Substitutions in a minibinder against a tellurite resistance protein B-like protein

The starting design was a helical minibinder of 70 residues that laid its first and third helices against a tellurite resistance protein B-like protein from Flavobacteriaceae. All structures and binding effects described here were predicted, and none was measured.

Target sequence: MSIVDLYESSKHRNNVAHFSAIVNIAMVDGDLNENEEALINRFARKLDITEAEYEDIVENSKKYPVVPQAQTDDRLERLLDLFKIIYSDHEIDEPELKLVLKYAIQLGFSQERAEEIIKKTTKIFSGKIDLDQYKLILNIL

Starting binder sequence: SMSPAERERRAYLQRAAQLMSVAIDSVPDEGYRDLKREFKAELARLRASPDISKEKLGRFFRRFLIAFLN

In silico complex, binder last:
């Protein structure tokens, strides 16, 4: 196993953790409805979740709780990775914003702080640089 | 002399750096003037460096984002 393989595996495990948290939040009130399932499927594609991982996570959502992060930089790093994936093919929409906000709170941000971070991030990624130009930057990240 | 592939790679990196500069400029000056100045200066040094790389630019921009969002 190469150093590159270890790095890729670690990044994929972080993506799985992000997806697991999103599913956990979405299923808190019971089974996914059609709209929630469509949103979850979109995140699974963006996070490169395999069919096997998807089935395991949805069936066993309680096994994959969000782990709060003690350090703000660690929380921001996880949010930044999620924003990178969301912005990879379109601008973030309202359902995605609501779910990202809930995810940020589970990571350990207050609601006010989470909303501020999302507003700042949106300003950088939606302002004077179009989506195709942002994809060029995101490929570097 | 530089190969065609290397010339393309450097052009790609310079275009990405240019867009990163525009992204930094989109941050409001109020409260962030020193942060913007510092990161713009670092970006200029990276763009001038003969050993600019995808990894260095990516690490740079991630540091900027974390500093701004913090």
């Amino acid at each position: 196993m190469s150093i590159v393989d270890l790095y890729e595996s670690s990044k994929h495990r972080n993506n799985v953790a992000h997806f697991s948290a999103i599913v956990n939040i979405a299923m808190v009130d019971g089974d996914l409805n059609e709209n929630e399932e469509a949103l979850i499927n979109r995140f699974a594609r963006k996070l490169d979740i395999t069919e096997a991982e998807y089935e395991d996570i949805v069936e066993n959502s309680k096994k994959y709780p969000v782990v709060p992060q003690a350090q703000t930089d660690d929380r921001l790093e996880r949010l930044l990775d999620l924003f990178k994936i969301i912005y990879s093919d379109h601008e973030i929409d309202e359902p995605e914003l609501k779910l990202v906000l809930k995810y940020a709170i589970q990571l350990g941000f207050s609601q006010e702080r989470a909303e501020e971070i999302i507003k700042k991030t949106t300003k950088i990624f939606s302002g004077k640089i179009d989506l195709d130009q942002y994809k060029l930057i995101l490929n570097i990240l | 002399s530089m190969s065609p592939a290397e010339r393309e790679r450097r052009a790609y990196l310079q275009r990405a750096a240019q867009l990163m500069s525009v992204a930094i400029d989109s941050v409001p000056d109020e409260g962030y003037r020193d942060l913007k100045r510092e990161f713009k200066a670092e970006l200029a040094r990276l763009r001038a460096s003969p050993d600019i790389s995808k990894e260095k630019l990516g690490r740079f921009f991630r540091r900027f984002l974390i500093a701004f969002l913090n």

The binder's first helix rested mainly on the target's Leu136, Ile137 and Ile140. Its third helix ran from that patch to the target's Leu76 and Leu80, meeting both acidic and basic side chains along the way. Each candidate below made substitutions in the running best, initially this design.

1. Ser26Met and Leu65Val replaced a serine that grazed the target's Lys123 and Ile124, and a leucine seated against its Leu80 and Phe125. The result was a predicted loss. No reliable bound arrangement emerged. Valine may have been too short for that hydrophobic surface, though neither substitution was tested alone.

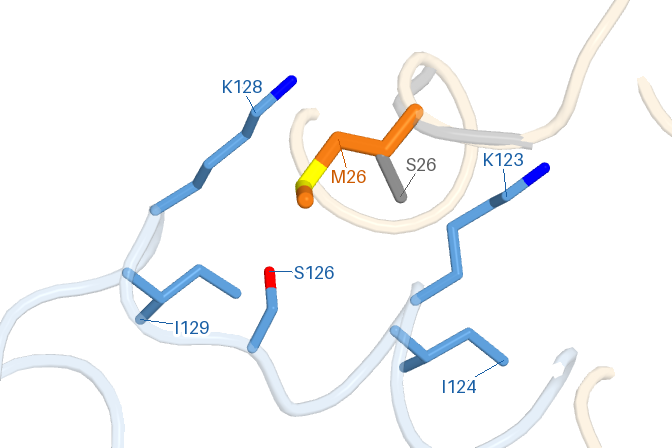
Ser26Met near the target's Lys123 and Ile124, with the old side chain gray, the new one orange and target residues blue. In every panel, a dashed line is a polar contact in that particular model; the text goes by what most predictions agree on, which may be fewer bonds.

2. Leu19Lys put a charge on the first helix, where leucine touched the target's Gln133, Leu136 and Ile137. Predicted binding was essentially unchanged, so the starting design stayed. Lysine lost Leu136 but kept the other contacts, its long hydrocarbon stem probably standing in for leucine.

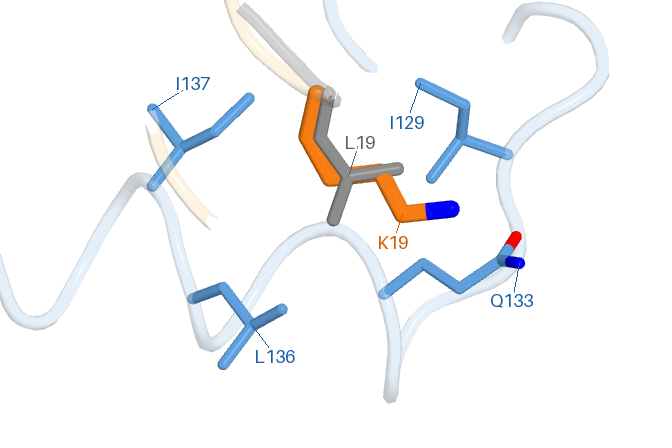
Leu19Lys beside the target's Gln133, Leu136 and Ile137.

3. Lys54Phe accompanied Leu65Val on the third helix. The lysine had hydrogen-bonded to the backbone of the target's Asn139 and leaned on Ile140, while the leucine met Leu80 and Phe125. A predicted loss followed, with the binder's placement uncertain. The recurrence cast suspicion on valine, but phenylalanine also could not supply lysine's hydrogen bond.

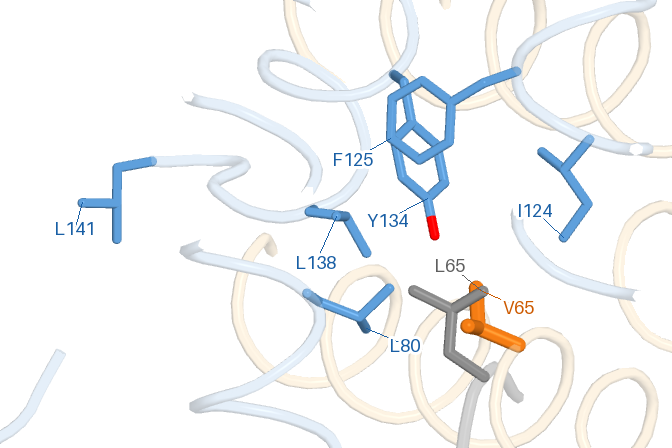
Leu65Val with the target's Leu80, Ile124 and Phe125.

4. Leu57Gly removed a side chain resting on the target's Ile140, and Arg62Glu reversed a charge that formed salt bridges with its Glu77 and Asp81. This gave a predicted loss and no dependable complex. Repulsion between acids was a plausible cause, as was glycine loosening the helix.

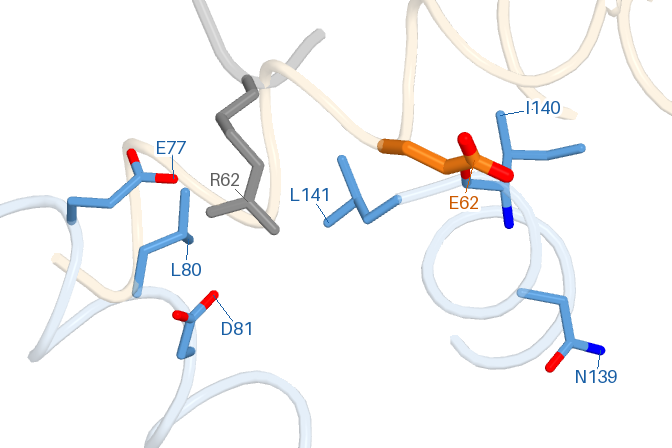
Arg62Glu, overlaid on the earlier design's pose, near the target's Glu77 and Asp81.

5. Arg15Lys and Leu19Tyr changed two residues touching the target's Leu136, the leucine also reaching Gln133 and Ile137. The prediction held level, and neither was kept. Both new side chains preserved those contacts, and the binder's Val22 picked up the target's Lys128. Position 19 evidently had room for a ring.

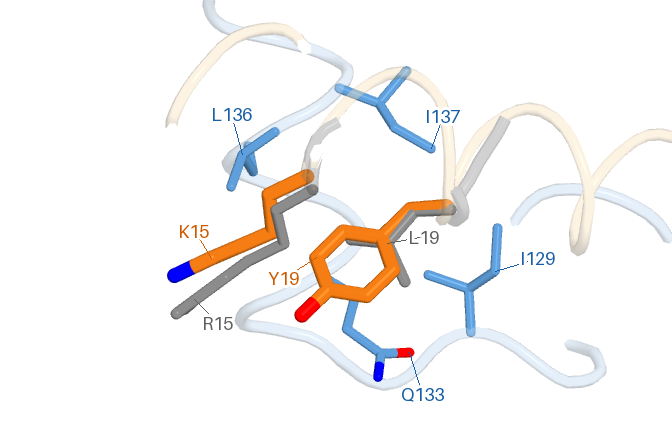
Arg15Lys and Leu19Tyr with the target's Gln133, Leu136 and Ile137.

6. Leu19Pro altered the same leucine, while Phe64Glu replaced a ring that brushed the target's Ile124. The pair produced a predicted loss, without a convincing docked structure. Proline lacks the backbone hydrogen that helices rely on and may have distorted the first helix, though the new charge could also have contributed.

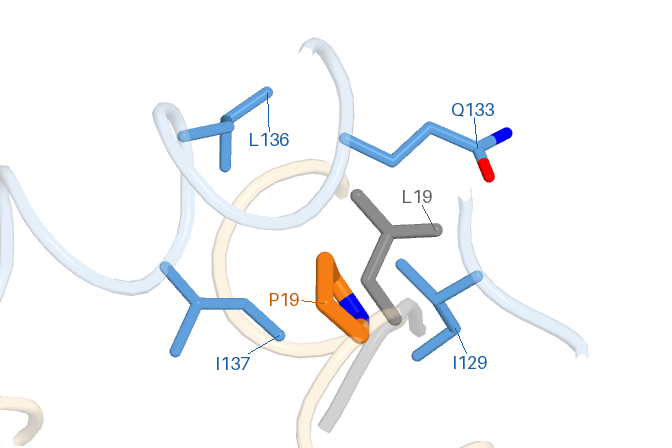
Leu19Pro, overlaid on the earlier design's pose, beside the target's Gln133 and Ile137.

7. Lys54Phe, beside the target's Asn139 and Ile140, came with Leu69Asn. That leucine had nestled against the target's Leu76, Ile117 and Lys120. The outcome was a predicted loss, and the binder could not be placed reliably. A small polar amide probably suited this largely oily site poorly, but its effect was inseparable from phenylalanine's.

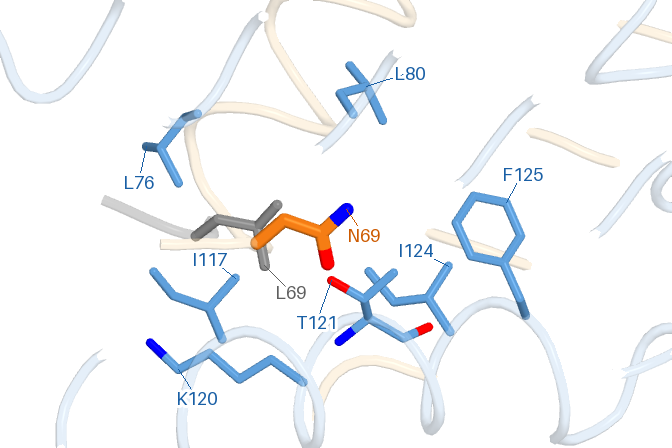
Leu69Asn, overlaid on the earlier design's pose, among the target's Leu76, Ile117 and Lys120.

8. Leu19Ala and Met20Ile changed neighbors that together covered the target's Gln133, Leu136, Ile137 and Ile140. They brought a large predicted gain and became the running best. Alanine retained Gln133 and Ile137, while isoleucine only skimmed Ile137 and Ile140. Some nearby packing disappeared, but the binder's Tyr12 gained a hydrogen bond to the target's Asn139, and its Asp25 backbone gained one to the target's Lys128. Shorter side chains may jointly have let the helix settle differently.

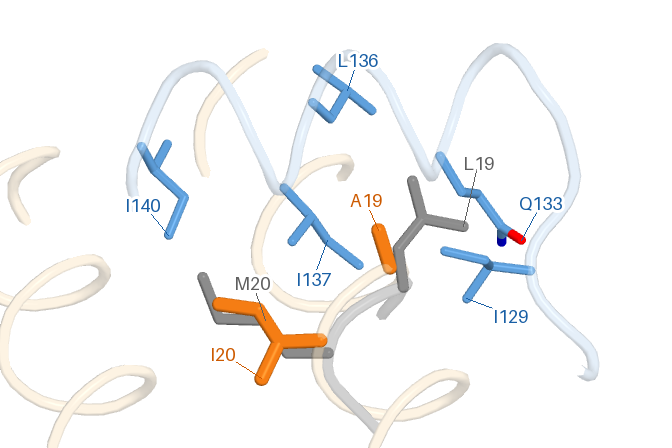
Leu19Ala and Met20Ile facing the target's Gln133, Ile137 and Ile140.

9. Arg62Trp replaced the arginine paired with the target's Glu77 and Asp81, and Ile66Val shortened a residue contacting its Asp73, Leu76, Glu77 and Leu80. Together they caused a predicted loss. Tryptophan lay against Glu77 and Leu80 without salt bridges, and valine scarcely reached Asp73. Lost charge pairing and thinner packing were both likely contributors.

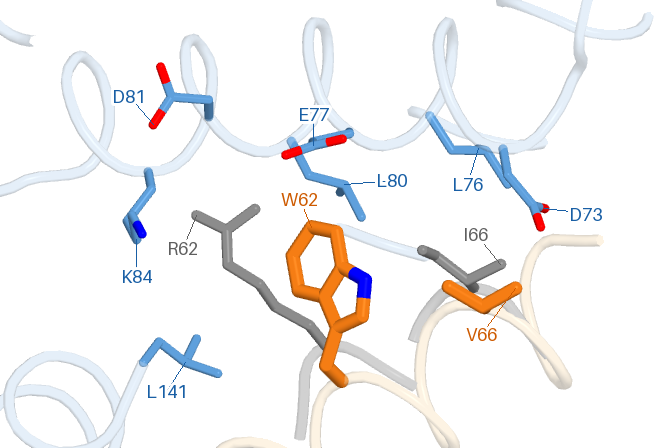
Arg62Trp and Ile66Val with the target's Asp73, Glu77, Leu80 and Asp81.

10. Ile20Val trimmed a side chain in faint contact with the target's Ile137 and Ile140. Neither gain nor loss was predicted, and isoleucine stayed. Valine touched the same residues just as lightly, suggesting that the extra carbon mattered little.

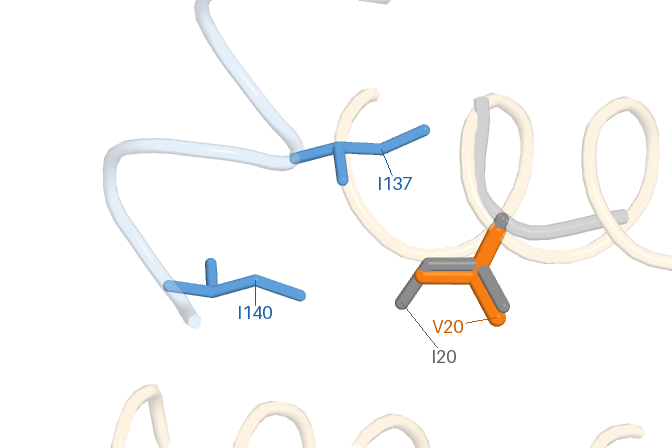
Ile20Val beside the target's Ile137 and Ile140.

11. Val22His changed a residue lying on the target's loop at Lys128 and Ile129, and Asn70Leu replaced the hydrogen-bond partner of its Asp73. A predicted loss resulted. Histidine left the loop and bonded to the target's Gln133, while leucine met its Thr72 and Leu76 and made a backbone bond to Arg113. These contacts apparently did not repay those surrendered.

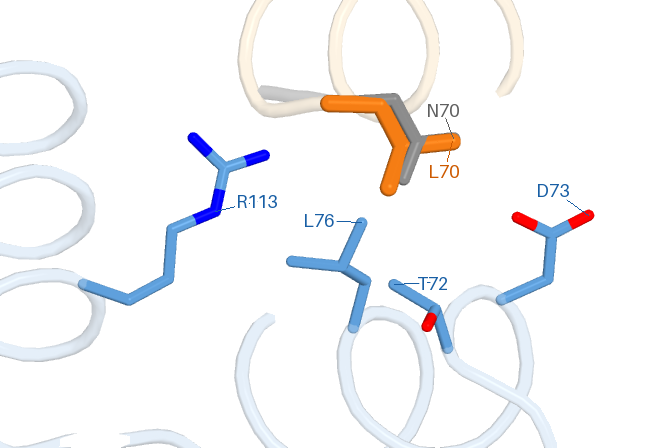
Asn70Leu near the target's Thr72, Asp73 and Leu76.

12. Tyr32Arg replaced a loop tyrosine hydrogen-bonded to the target's Lys120, and Leu69Met changed the leucine against its Leu76, Ile117 and Lys120. The predicted loss was large. Arginine brought positive charge close to Lys120, methionine traded Ile117 and Lys120 for the target's Thr121, and hydrogen bonds to its Lys128 vanished. Repulsion seemed a likely part of the explanation.

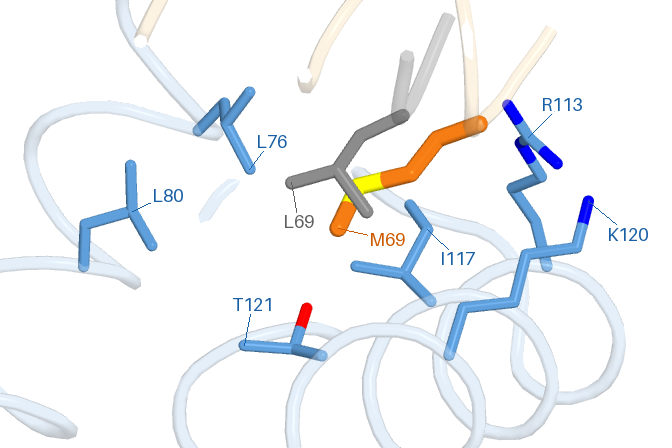
Leu69Met among the target's Leu76, Ile117 and Thr121.

13. Phe68Tyr added a hydroxyl to a ring resting on the target's Lys120 and Ile124, at a position whose backbone also bonded to Lys120. This single substitution earned a predicted gain and joined the running best. The contacts stayed the same and did not explain the improvement.

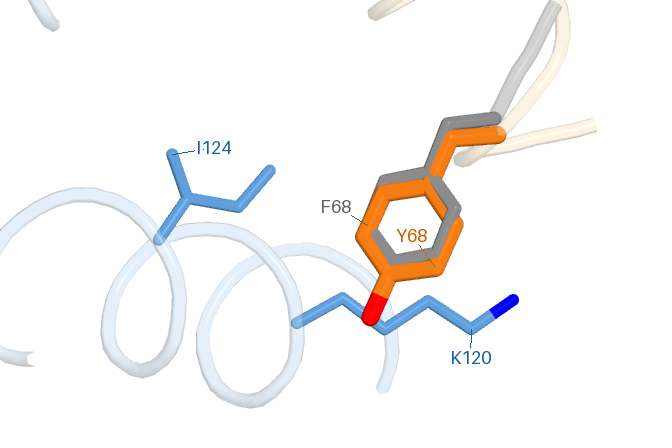
Phe68Tyr against the target's Lys120 and Ile124.

14. Ala23Tyr enlarged a residue just within reach of the target's Ile124, Ile129 and Ile137, while Asn70Asp charged the partner of its Asp73. The candidate suffered a large predicted loss. Tyrosine pressed against Ile124 and Ile129, aspartate faced a like charge, and the binder's Ser26 lost its bond to the target's Lys128 backbone. Crowding, repulsion or both may have been responsible.

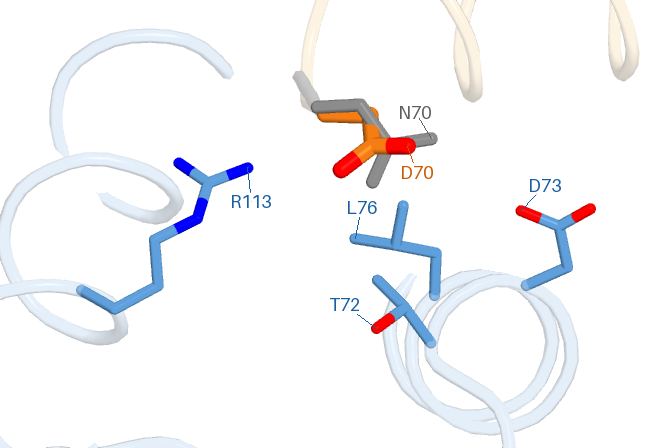
Asn70Asp near the target's Asp73 and Arg113.

15. Val22Thr introduced a hydroxyl where valine touched the target's Lys128 and Ile129, and Leu65Met lengthened a residue lying on its Leu80. A predicted gain made this the running best. Threonine held the loop and added a hydrogen bond to the target's Gln133, while methionine kept Leu80 and reached the target's Ile124. Either could have helped, since each added contacts while retaining its old ones.

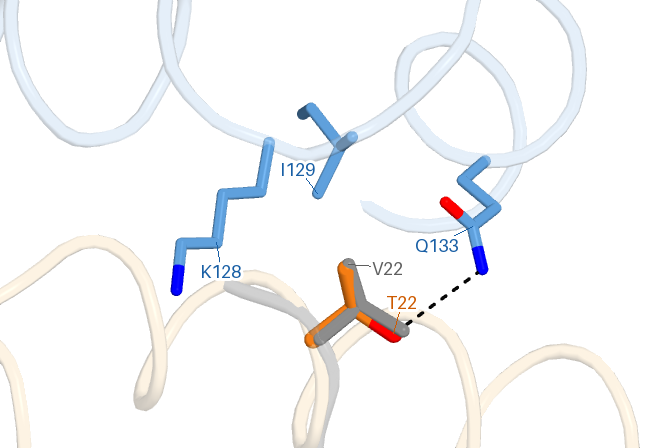
Val22Thr with the target's Lys128, Ile129 and Gln133.

16. Ala16Glu extended a residue that lightly touched the target's Leu136 and Ile140. The prediction hardly moved, so alanine remained. Glutamate settled against both, and the hydrogen bond to the target's Asn139 passed from the binder's Tyr12 to its Lys54. The changes may have canceled out.

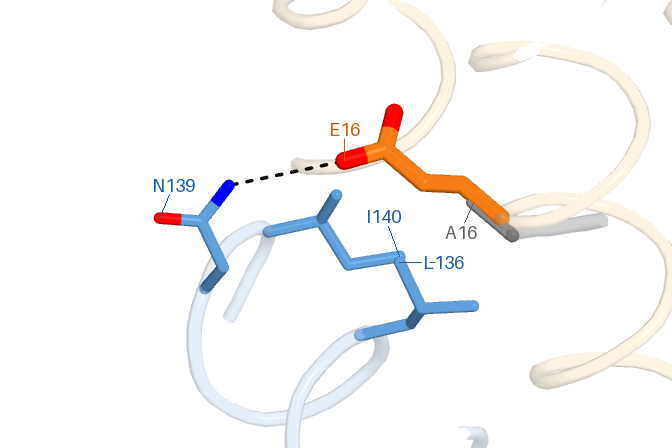
Ala16Glu beside the target's Leu136, Asn139 and Ile140.

17. Lys54Trp replaced the lysine against the target's Asn139 and Ile140, and Tyr68Gln removed the ring covering its Lys120 and Ile124. A large predicted loss followed, leaving no trustworthy structure to inspect. Added bulk at one end of the third helix and lost aromatic packing at the other were both possible causes.

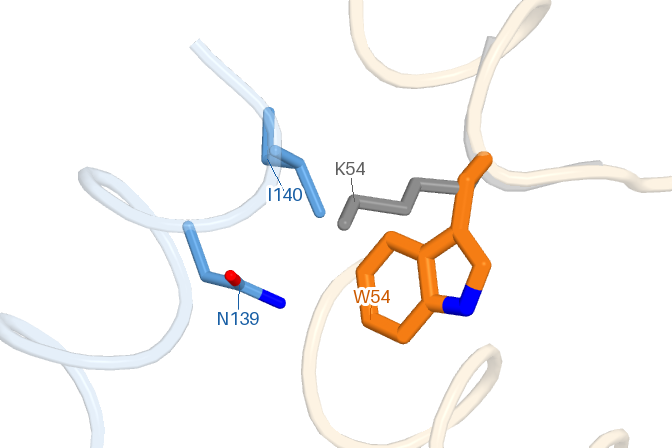
Lys54Trp, overlaid on the earlier design's pose, near the target's Asn139 and Ile140.

18. Ile66Phe and Leu69Trp enlarged residues that shared the target's Leu76, the first also touching Asp73 and Glu77, the second Ile117 and Lys120. This yielded a predicted loss. Both rings reached the target's Leu80, and tryptophan added its Phe83 and a hydrogen bond to Thr121. However, the binder's Arg62 lost its salt bridge to the target's Asp81, and the binder's Met65 left Leu80, suggesting that the rings displaced useful neighbors.

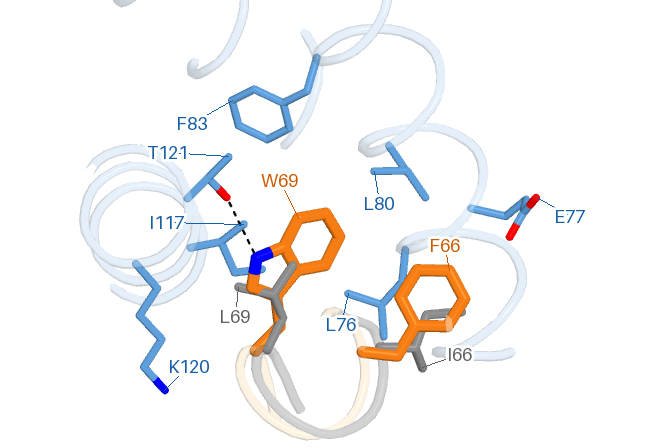
Ile66Phe and Leu69Trp among the target's Leu76, Leu80, Phe83 and Thr121.

The overall best was candidate 15, which carried Leu19Ala, Met20Ile, Val22Thr, Leu65Met and Phe68Tyr. It showed a large predicted gain over the start and a confidently modelled interface.

Final binder sequence: SMSPAERERRAYLQRAAQAISTAIDSVPDEGYRDLKREFKAELARLRASPDISKEKLGRFFRRFMIAYLN

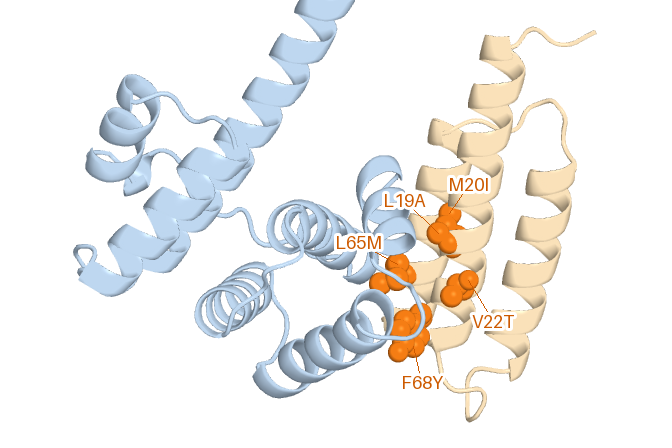
The final complex, with the target pale blue, the binder pale orange and side chains that differ from the start as orange spheres.

On the binder's first helix, the predictions favored compact side chains: alanine at 19 together with isoleucine or valine at 20, and threonine at 22 beside the target's loop and Gln133. On the third helix, they favored medium-sized hydrophobic residues (Met65, Ile66 and Leu69) around the target's Leu76 and Leu80, and tyrosine at 68 over its Lys120 and Ile124. Of the gains, only the tyrosine's was traced to one substitution. The binder's Tyr12, Lys54 and Phe61 covered the target's C-terminal stretch, although only position 54 was varied.

Around this core, the predictions favored complementary polar partners: the binder's Arg62 for the target's Glu77 and Asp81, its Tyr32 for the target's Lys120, and its Asn70 for the target's Asp73. The features to avoid, all inferred from paired substitutions, were like charges at those sites, proline or glycine within the contacting helices, valine at 65 or 66, polar amides at 68 or 69, and bulky rings at 23, 54, 62, 66 or 69.